Researcher: The target is a helix-turn-helix family protein from Bacillus: MLNTQRIKSLRQENGHSLEYVSKALGLKFKRTYHNVEKGETGLSVEKLKKLSELYGVSINDLIK

The starting binder is an antibody Fv: VH: QVQLVQSGAEVKKPGASVKVSCKASGYTSTAATIHWVRQAPGQGLEWMGYIHIALGVTKYAQNFQDRVTMTRDTSISTAYMELSRLRSDDTAVYYCARASIGSTSRPRMEYWGQGTTVTVSS VL: DIVMSQSPSSLSASVGDRVTITCKSSQSLFSSDINKNYLAWYQQKPGKSPKLLIYWASILESGVPDRFSGSGSGTDFTLTISSLQPEDFATYYCQQTSGTYTFGQGTKLEIK

A model of the two together, with the target as the first chain:
Amino acid sequence: MLNTQRIKSLRQENGHSLEYVSKALGLKFKRTYHNVEKGETGLSVEKLKKLSELYGVSINDLIK
Amino acid sequence: QVQLVQSGAEVKKPGASVKVSCKASGYTSTAATIHWVRQAPGQGLEWMGYIHIALGVTKYAQNFQDRVTMTRDTSISTAYMELSRLRSDDTAVYYCARASIGSTSRPRMEYWGQGTTVTVSS
Amino acid sequence: DIVMSQSPSSLSASVGDRVTITCKSSQSLFSSDINKNYLAWYQQKPGKSPKLLIYWASILESGVPDRFSGSGSGTDFTLTISSLQPEDFATYYCQQTSGTYTFGQGTKLEIK
Repeated sequence: MLNTQRIKSLRQENGHSLEYVSKALGLKFKRTYHNVEKGETGLSVEKLKKLSELYGVSINDLIK
Repeated sequence: QVQLVQSGAEVKKPGASVKVSCKASGYTSTAATIHWVRQAPGQGLEWMGYIHIALGVTKYAQNFQDRVTMTRDTSISTAYMELSRLRSDDTAVYYCARASIGSTSRPRMEYWGQGTTVTVSS
Repeated sequence: DIVMSQSPSSLSASVGDRVTITCKSSQSLFSSDINKNYLAWYQQKPGKSPKLLIYWASILESGVPDRFSGSGSGTDFTLTISSLQPEDFATYYCQQTSGTYTFGQGTKLEIK
């Protein structure tokens, strides 16, 4: 469901660390967000909305 | 063209607080961070922290963690920095700077406000 | 926080000179994740706000003259001005951008 390649490239192109994005989504650990980028876990609708707001992109841009 | 306009000069006594505003105009999205940077007379630039405009997420420099609060009001495209328990060595010019975020953005402070002079004296 | 050290603190030079300014960080600014260095350079003239010159250590910001260049990786970085112009007399700052955004102490470039 998540477009993990697109999500990772948004972070990398903006020079954001895993910790930066994890904090922006309200996650306690950067490992939690890292697992999302690796495709090992998903994101709730609330976290997905925050990710879209973080980067100024549509939610459709973040899903396959 | 993005422009950042800051609030006017302030004179404060030790122990008081100051709140500086930074209003963005032009073609701006809320996918951005506003950074605050100060410069004491004759000294270099000192980064204080940032706030993400859309999410309200903040990061503060260690030296300011217990005295600074950064907020924003997206309805008027304005970010705020409040510094409490002022001392004479907080006398400085305070700048806001914008780093845009997005699919083609790069990590840099590309737009700067004009600066706000804060003088702390008894 | 990462400490940024610039040298020299000041220098005098003439129009047409080639100038180098160095910046050292207390820890590596290289990210293997993006294969880039989290380092920027700014110019500031008296009474004015800083102006971005270079980001990712070596990428020139749009509208900045190509006599400015940045180089280096890891902990050691250099700003070079290949032929000084009258408008280049200013103070220059490096900045790490790796999660906090600390500046070097500055290098004042004065006319000889």

Where do they meet?

Modeller: All structures and outcomes here come from computation, so they are plausible but unconfirmed by measurement. Numbering runs sequentially along each chain. Heavy-chain CDR-H2 lies against target helix residues Tyr20, Lys23, Ala24, Lys50, Glu53 and Leu54. CDR-H3 reaches target Asn14, His16 and Tyr55, while light-chain CDR-L1 meets target Arg11, Gln12 and Gly15.

Researcher: What about histidine in place of heavy-chain Ala54, with glycine in place of heavy-chain Leu55?

Modeller: Both original residues rest on target Glu53, and the leucine also covers Lys50 and Leu54. The mutant scores far below the starting design and has no reliable pose. Lost hydrophobic packing or crowding by histidine could be responsible.

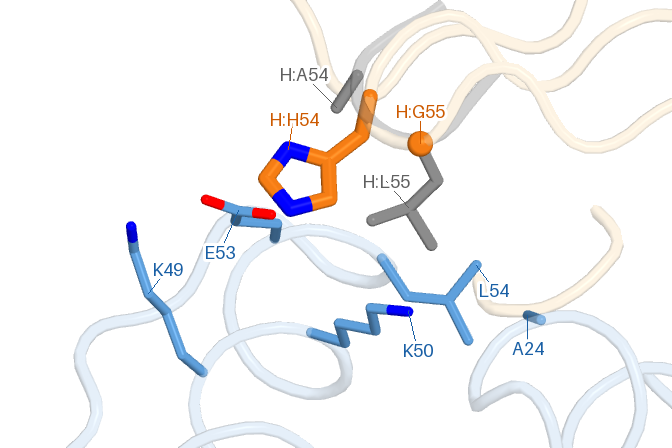
Histidine and glycine in place of heavy-chain Ala54 and Leu55 are overlaid on the earlier pose, with old side chains gray, new ones orange, and target residues including Lys50, Glu53 and Leu54 blue. Dashes in these pictures mark polar contacts in a single prediction; the text counts only contacts that most of the models share.

Researcher: And glutamate in place of heavy-chain Lys59?

Modeller: The lysine only grazes target Lys23. This mutant scores level with the start and is not kept. Glutamate brushes target Ser17 and Tyr20, suggesting that charge matters little here.

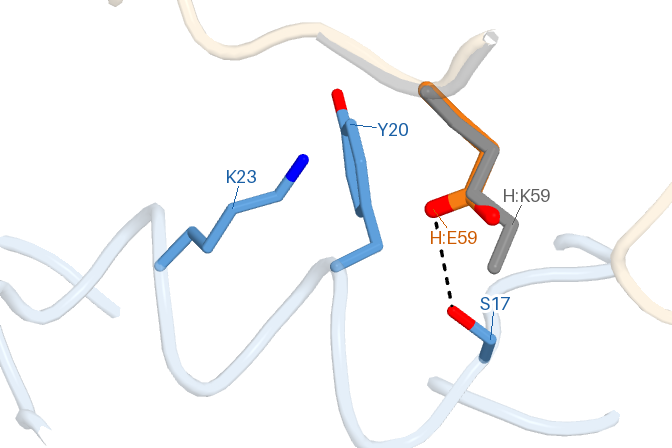
Glutamate in place of heavy-chain Lys59 appears near target Ser17, Tyr20 and Lys23, with the old binder overlaid on the new pose.

Researcher: What does alanine in place of heavy-chain His52 do?

Modeller: The histidine lies against target Leu54 and hydrogen-bonds to its backbone. The mutant is expected to be a much weaker binder than the start. It cannot be placed confidently, probably because a methyl group supplies neither the bond nor the ring's bulk.

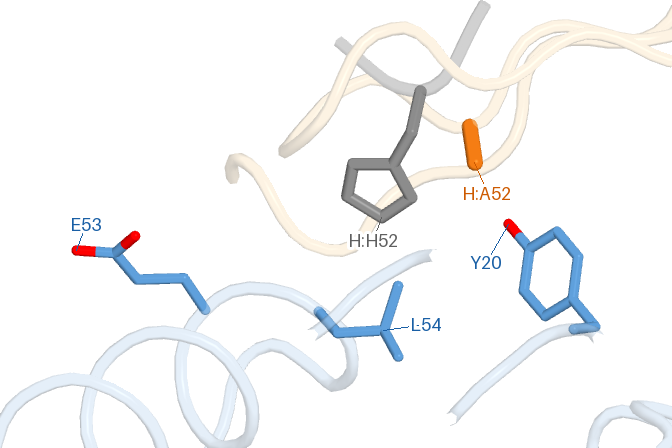
Alanine in place of heavy-chain His52 is shown with target Tyr20, Glu53 and Leu54.

Researcher: In the light chain, what about asparagine in place of Ser31 and histidine in place of Gly99?

Modeller: Neither original residue touches the target consistently. The mutant scores above the start and becomes the best design so far. The histidine makes a backbone-to-backbone hydrogen bond with target Gly15 and rests against His16 and Ser17, while the asparagine merely skims target Gln12. Fuller coverage of the target loop may help, though the substitutions are not separated.

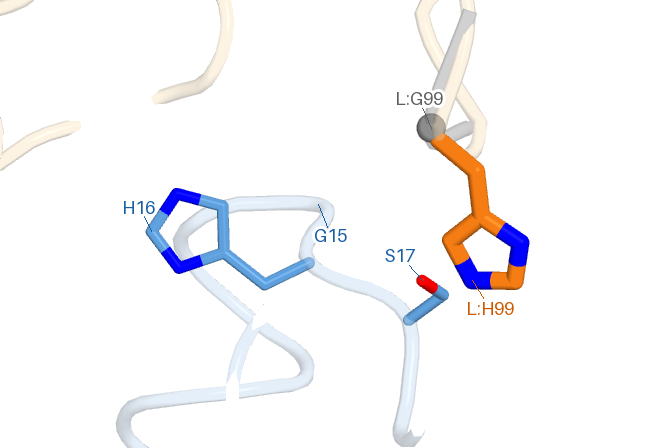
Histidine in place of light-chain Gly99 appears beside target Gly15, His16 and Ser17, with the old binder overlaid on the new pose.

Researcher: And glutamate in place of heavy-chain Thr33?

Modeller: This CDR-H1 threonine has no stable contact. The mutant is expected to be a much stronger binder and is carried forward. Glutamate hydrogen-bonds to target His16, which its longer side chain probably brings within reach. Heavy-chain Thr58 also gains a hydrogen bond to target Lys23, and heavy-chain Ile101 meets target Asn14.

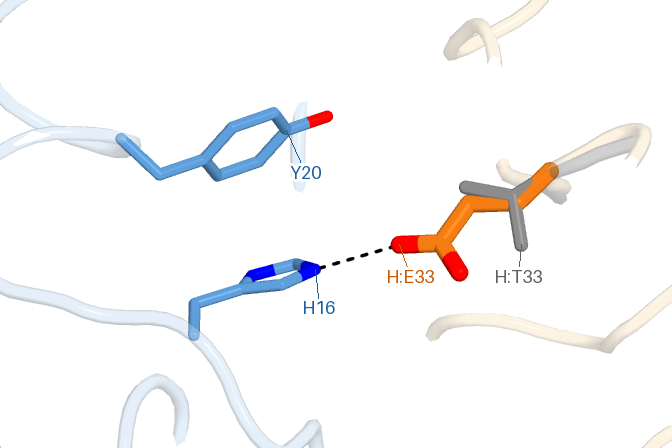
Glutamate in place of heavy-chain Thr33 is shown with target His16 and Tyr20.

Researcher: What about aspartate in place of that Glu33, with isoleucine in place of heavy-chain Val57?

Modeller: The glutamate bonds to target His16, and the valine sits against target Tyr20, Lys23 and Ala24. The mutant scores far below the best design so far. Both new residues keep those partners, although heavy-chain Thr58 loses its added bond to target Lys23. The contacts do not explain so large a drop.

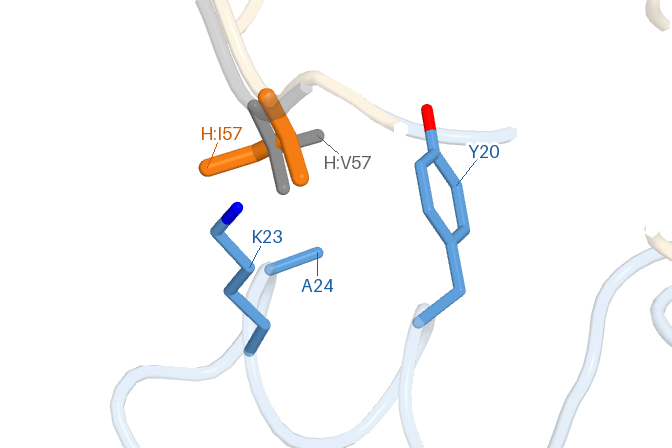
Isoleucine in place of heavy-chain Val57 is shown with target Tyr20, Lys23 and Ala24.

Researcher: And leucine in place of heavy-chain Ser29?

Modeller: This CDR-H1 serine makes no lasting target contact. A weaker binder is expected. Leucine makes none either, and heavy-chain Ala31 gains packing against target Tyr55, so the contacts leave the decline unexplained.

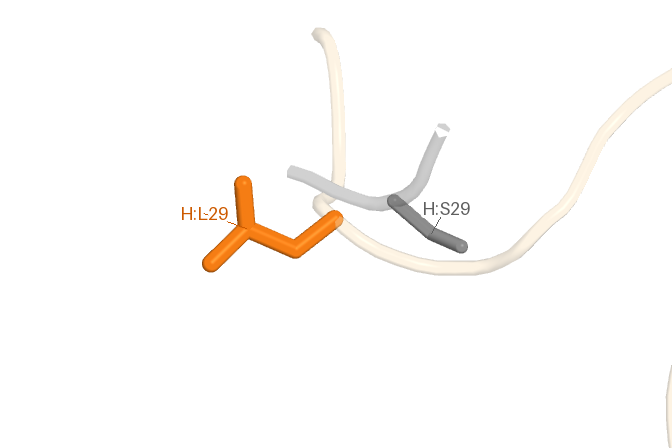
Leucine in place of heavy-chain Ser29 has no target residue near enough to draw.

Researcher: Take three heavy-chain substitutions: leucine in place of Glu33, tyrosine in place of Val57 and glutamine in place of Ser103.

Modeller: The glutamate holds target His16, the valine covers target Tyr20, Lys23 and Ala24, and the serine brushes target residues including Arg6 and Leu10. The mutant scores far below the best design so far, with no dependable pose. Leucine cannot make glutamate's hydrogen bond, and tyrosine may be too bulky, but the blame cannot be divided.

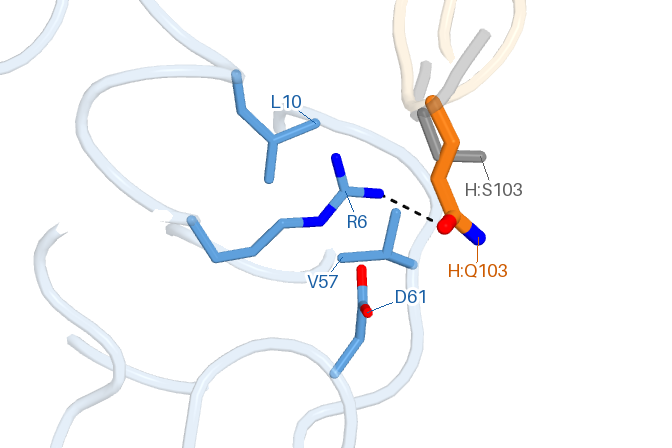
Glutamine in place of heavy-chain Ser103 is shown with target Arg6, Leu10, Val57 and Asp61.

Researcher: What about isoleucine in place of heavy-chain Gly102, threonine in place of light-chain Ile59 and glycine in place of light-chain His99?

Modeller: The Gly102 backbone bonds to target Asn14, Ile59 has no regular partner, and His99 lies along target Gly15 to Ser17. This mutant is expected to be a weaker binder. The new isoleucine only grazes Asn14, and the threonine stays unengaged. The new glycine keeps the backbone bond to Gly15 but loses the packing on His16 and Ser17, which may contribute.

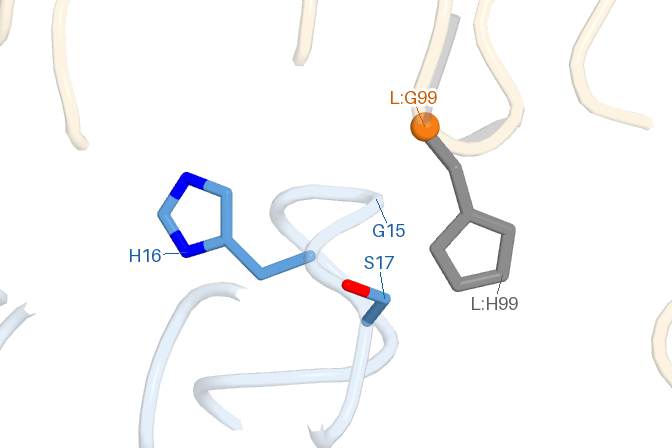
Glycine in place of light-chain His99 is shown with target Gly15, His16 and Ser17.

Researcher: What about isoleucine in place of heavy-chain Gly102, glutamate in place of heavy-chain Met109 and glutamine in place of light-chain Glu61?

Modeller: Only the glycine has a steady contact, its backbone bond to target Asn14. The mutant scores above the best design so far, and all three substitutions are kept. Isoleucine preserves that bond, while the other two stay off the target. Heavy-chain Arg106 now bonds to the backbones of target Tyr55 and Gly56, although heavy-chain Thr58 and Ile101 lose some contacts. CDR-H3 may settle differently, but no single substitution can be credited.

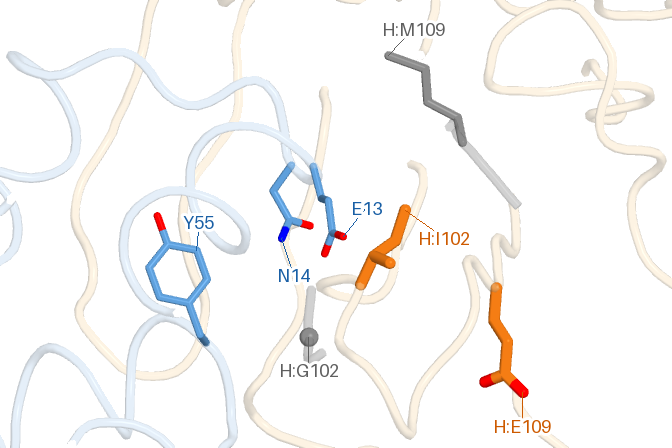
Isoleucine and glutamate in place of heavy-chain Gly102 and Met109 are shown with target Glu13, Asn14 and Tyr55.

Researcher: In the heavy chain, how about serine in place of Thr104 and leucine in place of Glu109?

Modeller: The threonine hydrogen-bonds to target Arg6, and the glutamate has no steady target partner. A much weaker binder is expected. Neither new residue engages the target, and the bonds from heavy-chain Ile102 to target Asn14 and heavy-chain Arg106 to target Tyr55 disappear. That suggests a disturbed CDR-H3.

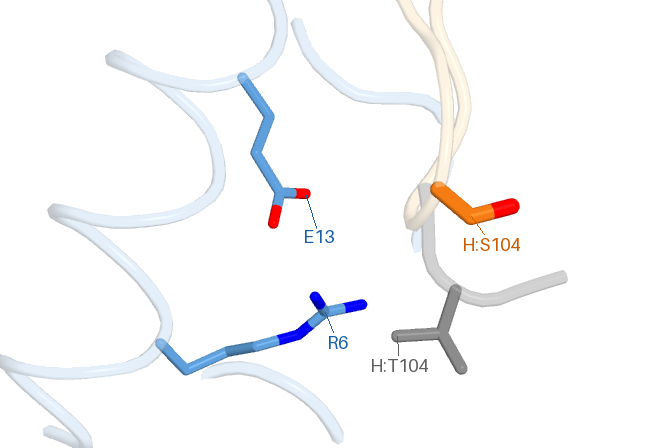
Serine in place of heavy-chain Thr104 is shown with target Arg6 and Glu13.

Researcher: And phenylalanine in place of heavy-chain Tyr50, isoleucine in place of heavy-chain Leu55 and asparagine in place of light-chain Asp33?

Modeller: The tyrosine rests on target Tyr20, and the leucine on target Lys50, Glu53 and Leu54. The aspartate forms a salt bridge with target Lys8 and a hydrogen bond with Gln12. The mutant scores about the same and is set aside. Phenylalanine keeps Tyr20, isoleucine trades Lys50 for Ala24, and asparagine keeps Gln12 without the salt bridge. Similar shapes apparently suffice.

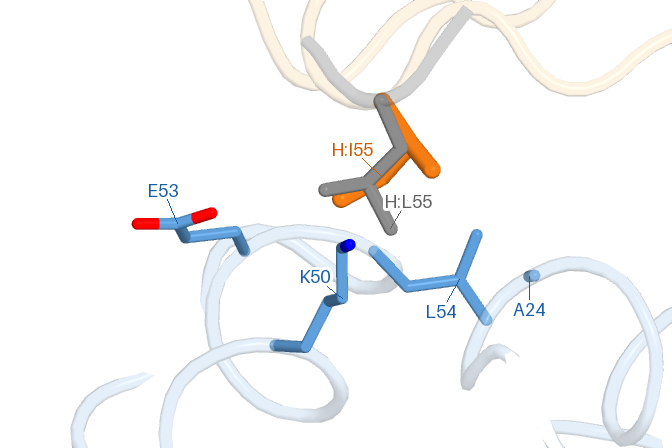
Isoleucine in place of heavy-chain Leu55 is shown with target Ala24, Lys50, Glu53 and Leu54.

Researcher: What does valine in place of heavy-chain His52 do?

Modeller: The histidine still touches target Leu54 and bonds to its backbone. The mutant scores below the best design so far. Valine packs against target Tyr20 and Leu54 but cannot form that bond. Together with the alanine mutant, this suggests that both bulk and hydrogen bonding count.

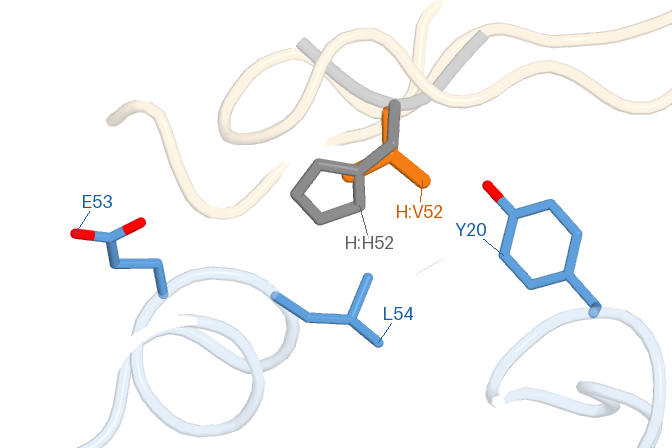
Valine in place of heavy-chain His52 is shown with target Tyr20, Glu53 and Leu54.

Researcher: Consider tyrosine in place of heavy-chain Val57, aspartate in place of heavy-chain Thr58 and tyrosine in place of light-chain Ile34.

Modeller: The valine covers target Tyr20, Lys23 and Ala24, the threonine's backbone bonds to Lys23, and the isoleucine lies on target Gln12 and Glu13. The mutant is expected to be a far weaker binder, and its pose is uncertain. Both mutants with heavy-chain Tyr57 lack a clear pose, hinting at crowding, though neither isolates it.

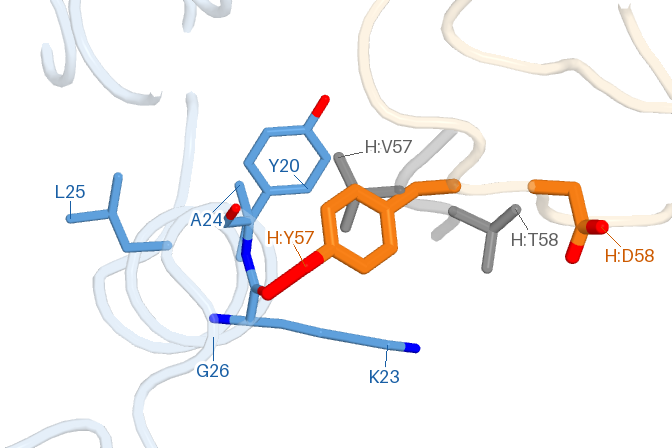
Tyrosine and aspartate in place of heavy-chain Val57 and Thr58 are shown with target Tyr20, Lys23 and Ala24.

Researcher: What about leucine in place of heavy-chain Ile102, histidine in place of light-chain Ile34 and asparagine in place of light-chain Tyr38?

Modeller: Ile102 bonds through its backbone to target Asn14, and Ile34 touches target Gln12 and Glu13. Tyr38 lies over target Gln12 and Gly15, bonding to the former's backbone. The mutant scores far below the best design so far. Leucine keeps the Asn14 bond and histidine meets Gln12 and Gly15, but asparagine loses contact. Heavy-chain Glu33 also switches from target His16 to Tyr20. Removing the long aromatic side chain may let the interface shift, though the other substitutions could contribute.

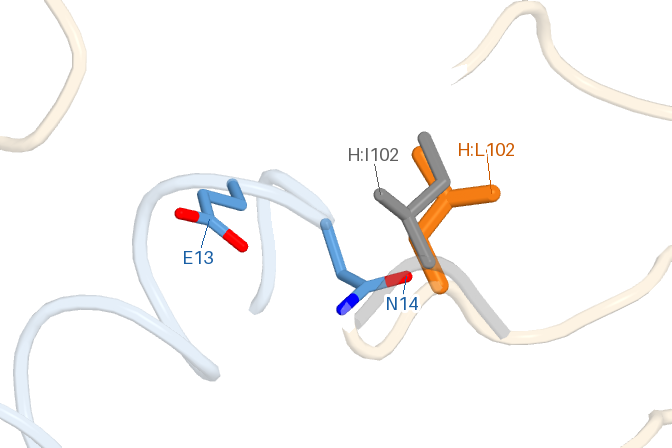
Leucine in place of heavy-chain Ile102 is shown with target Glu13 and Asn14.

Researcher: And threonine in place of heavy-chain Ser100, serine in place of heavy-chain Thr104 and asparagine in place of light-chain Asp33?

Modeller: Ser100 skims target Asn14, Thr104 bonds to target Arg6, and Asp33 engages target Lys8 and Gln12. The mutant scores roughly level and is not kept. The new threonine has no steady contact, serine retains the Arg6 bond, and asparagine holds Gln12 but not Lys8. Since serine is tolerated here, the earlier drop with it more likely reflects leucine in place of heavy-chain Glu109.

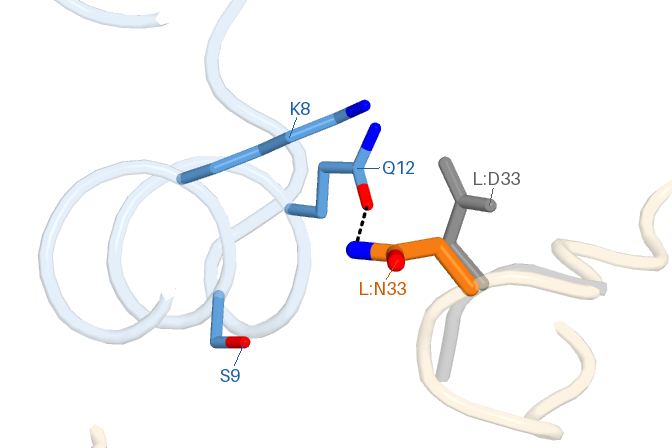
Asparagine in place of light-chain Asp33 is shown with target Lys8, Ser9 and Gln12.

Researcher: Which design is best overall?

Modeller: The one carrying heavy-chain Glu33, Ile102 and Glu109 with light-chain Asn31, Gln61 and His99. It has a confidently predicted interface and is expected to be a much stronger binder than the start: VH: QVQLVQSGAEVKKPGASVKVSCKASGYTSTAAEIHWVRQAPGQGLEWMGYIHIALGVTKYAQNFQDRVTMTRDTSISTAYMELSRLRSDDTAVYYCARASIISTSRPREEYWGQGTTVTVSS VL: DIVMSQSPSSLSASVGDRVTITCKSSQSLFNSDINKNYLAWYQQKPGKSPKLLIYWASILQSGVPDRFSGSGSGTDFTLTISSLQPEDFATYYCQQTSHTYTFGQGTKLEIK

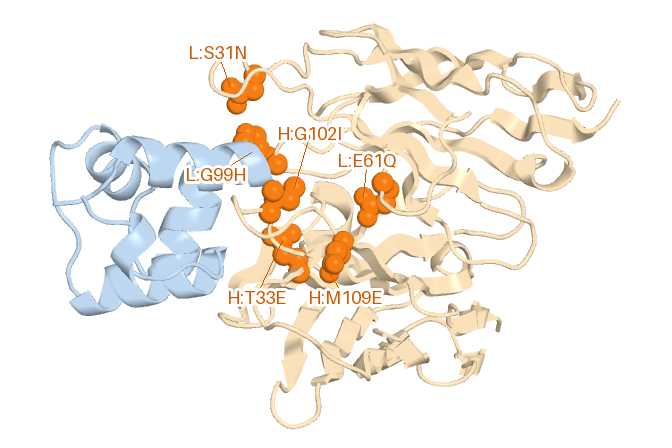
The whole final complex shows the target in pale blue and the binder in pale orange, with side chains that differ from the start as orange spheres.

Researcher: What does this target want from a binder?

Modeller: The predictions favor polar side chains that reach the target's Gly15 to Ser17 loop: heavy-chain Glu33 and, probably, light-chain His99. Against the helices, they favor heavy-chain His52 for its bond to the target Leu54 backbone, supported by an aromatic ring at heavy-chain position 50, leucine or isoleucine at 55 and a compact valine at 57. They also favor keeping light-chain Tyr38 over target Gln12, a small hydroxyl side chain at heavy-chain 104 for target Arg6, and heavy-chain Glu109, which may help position heavy-chain Ile102 and Arg106 for their hydrogen bonds. The salt bridge to target Lys8 looks dispensable.

They argue against small nonpolar residues at heavy-chain 52 and leucine at heavy-chain 29. Less certainly, because these come with other substitutions, they disfavor a shorter or nonpolar residue at heavy-chain 33, glycine at 55, extra bulk at 57 and leucine at 109.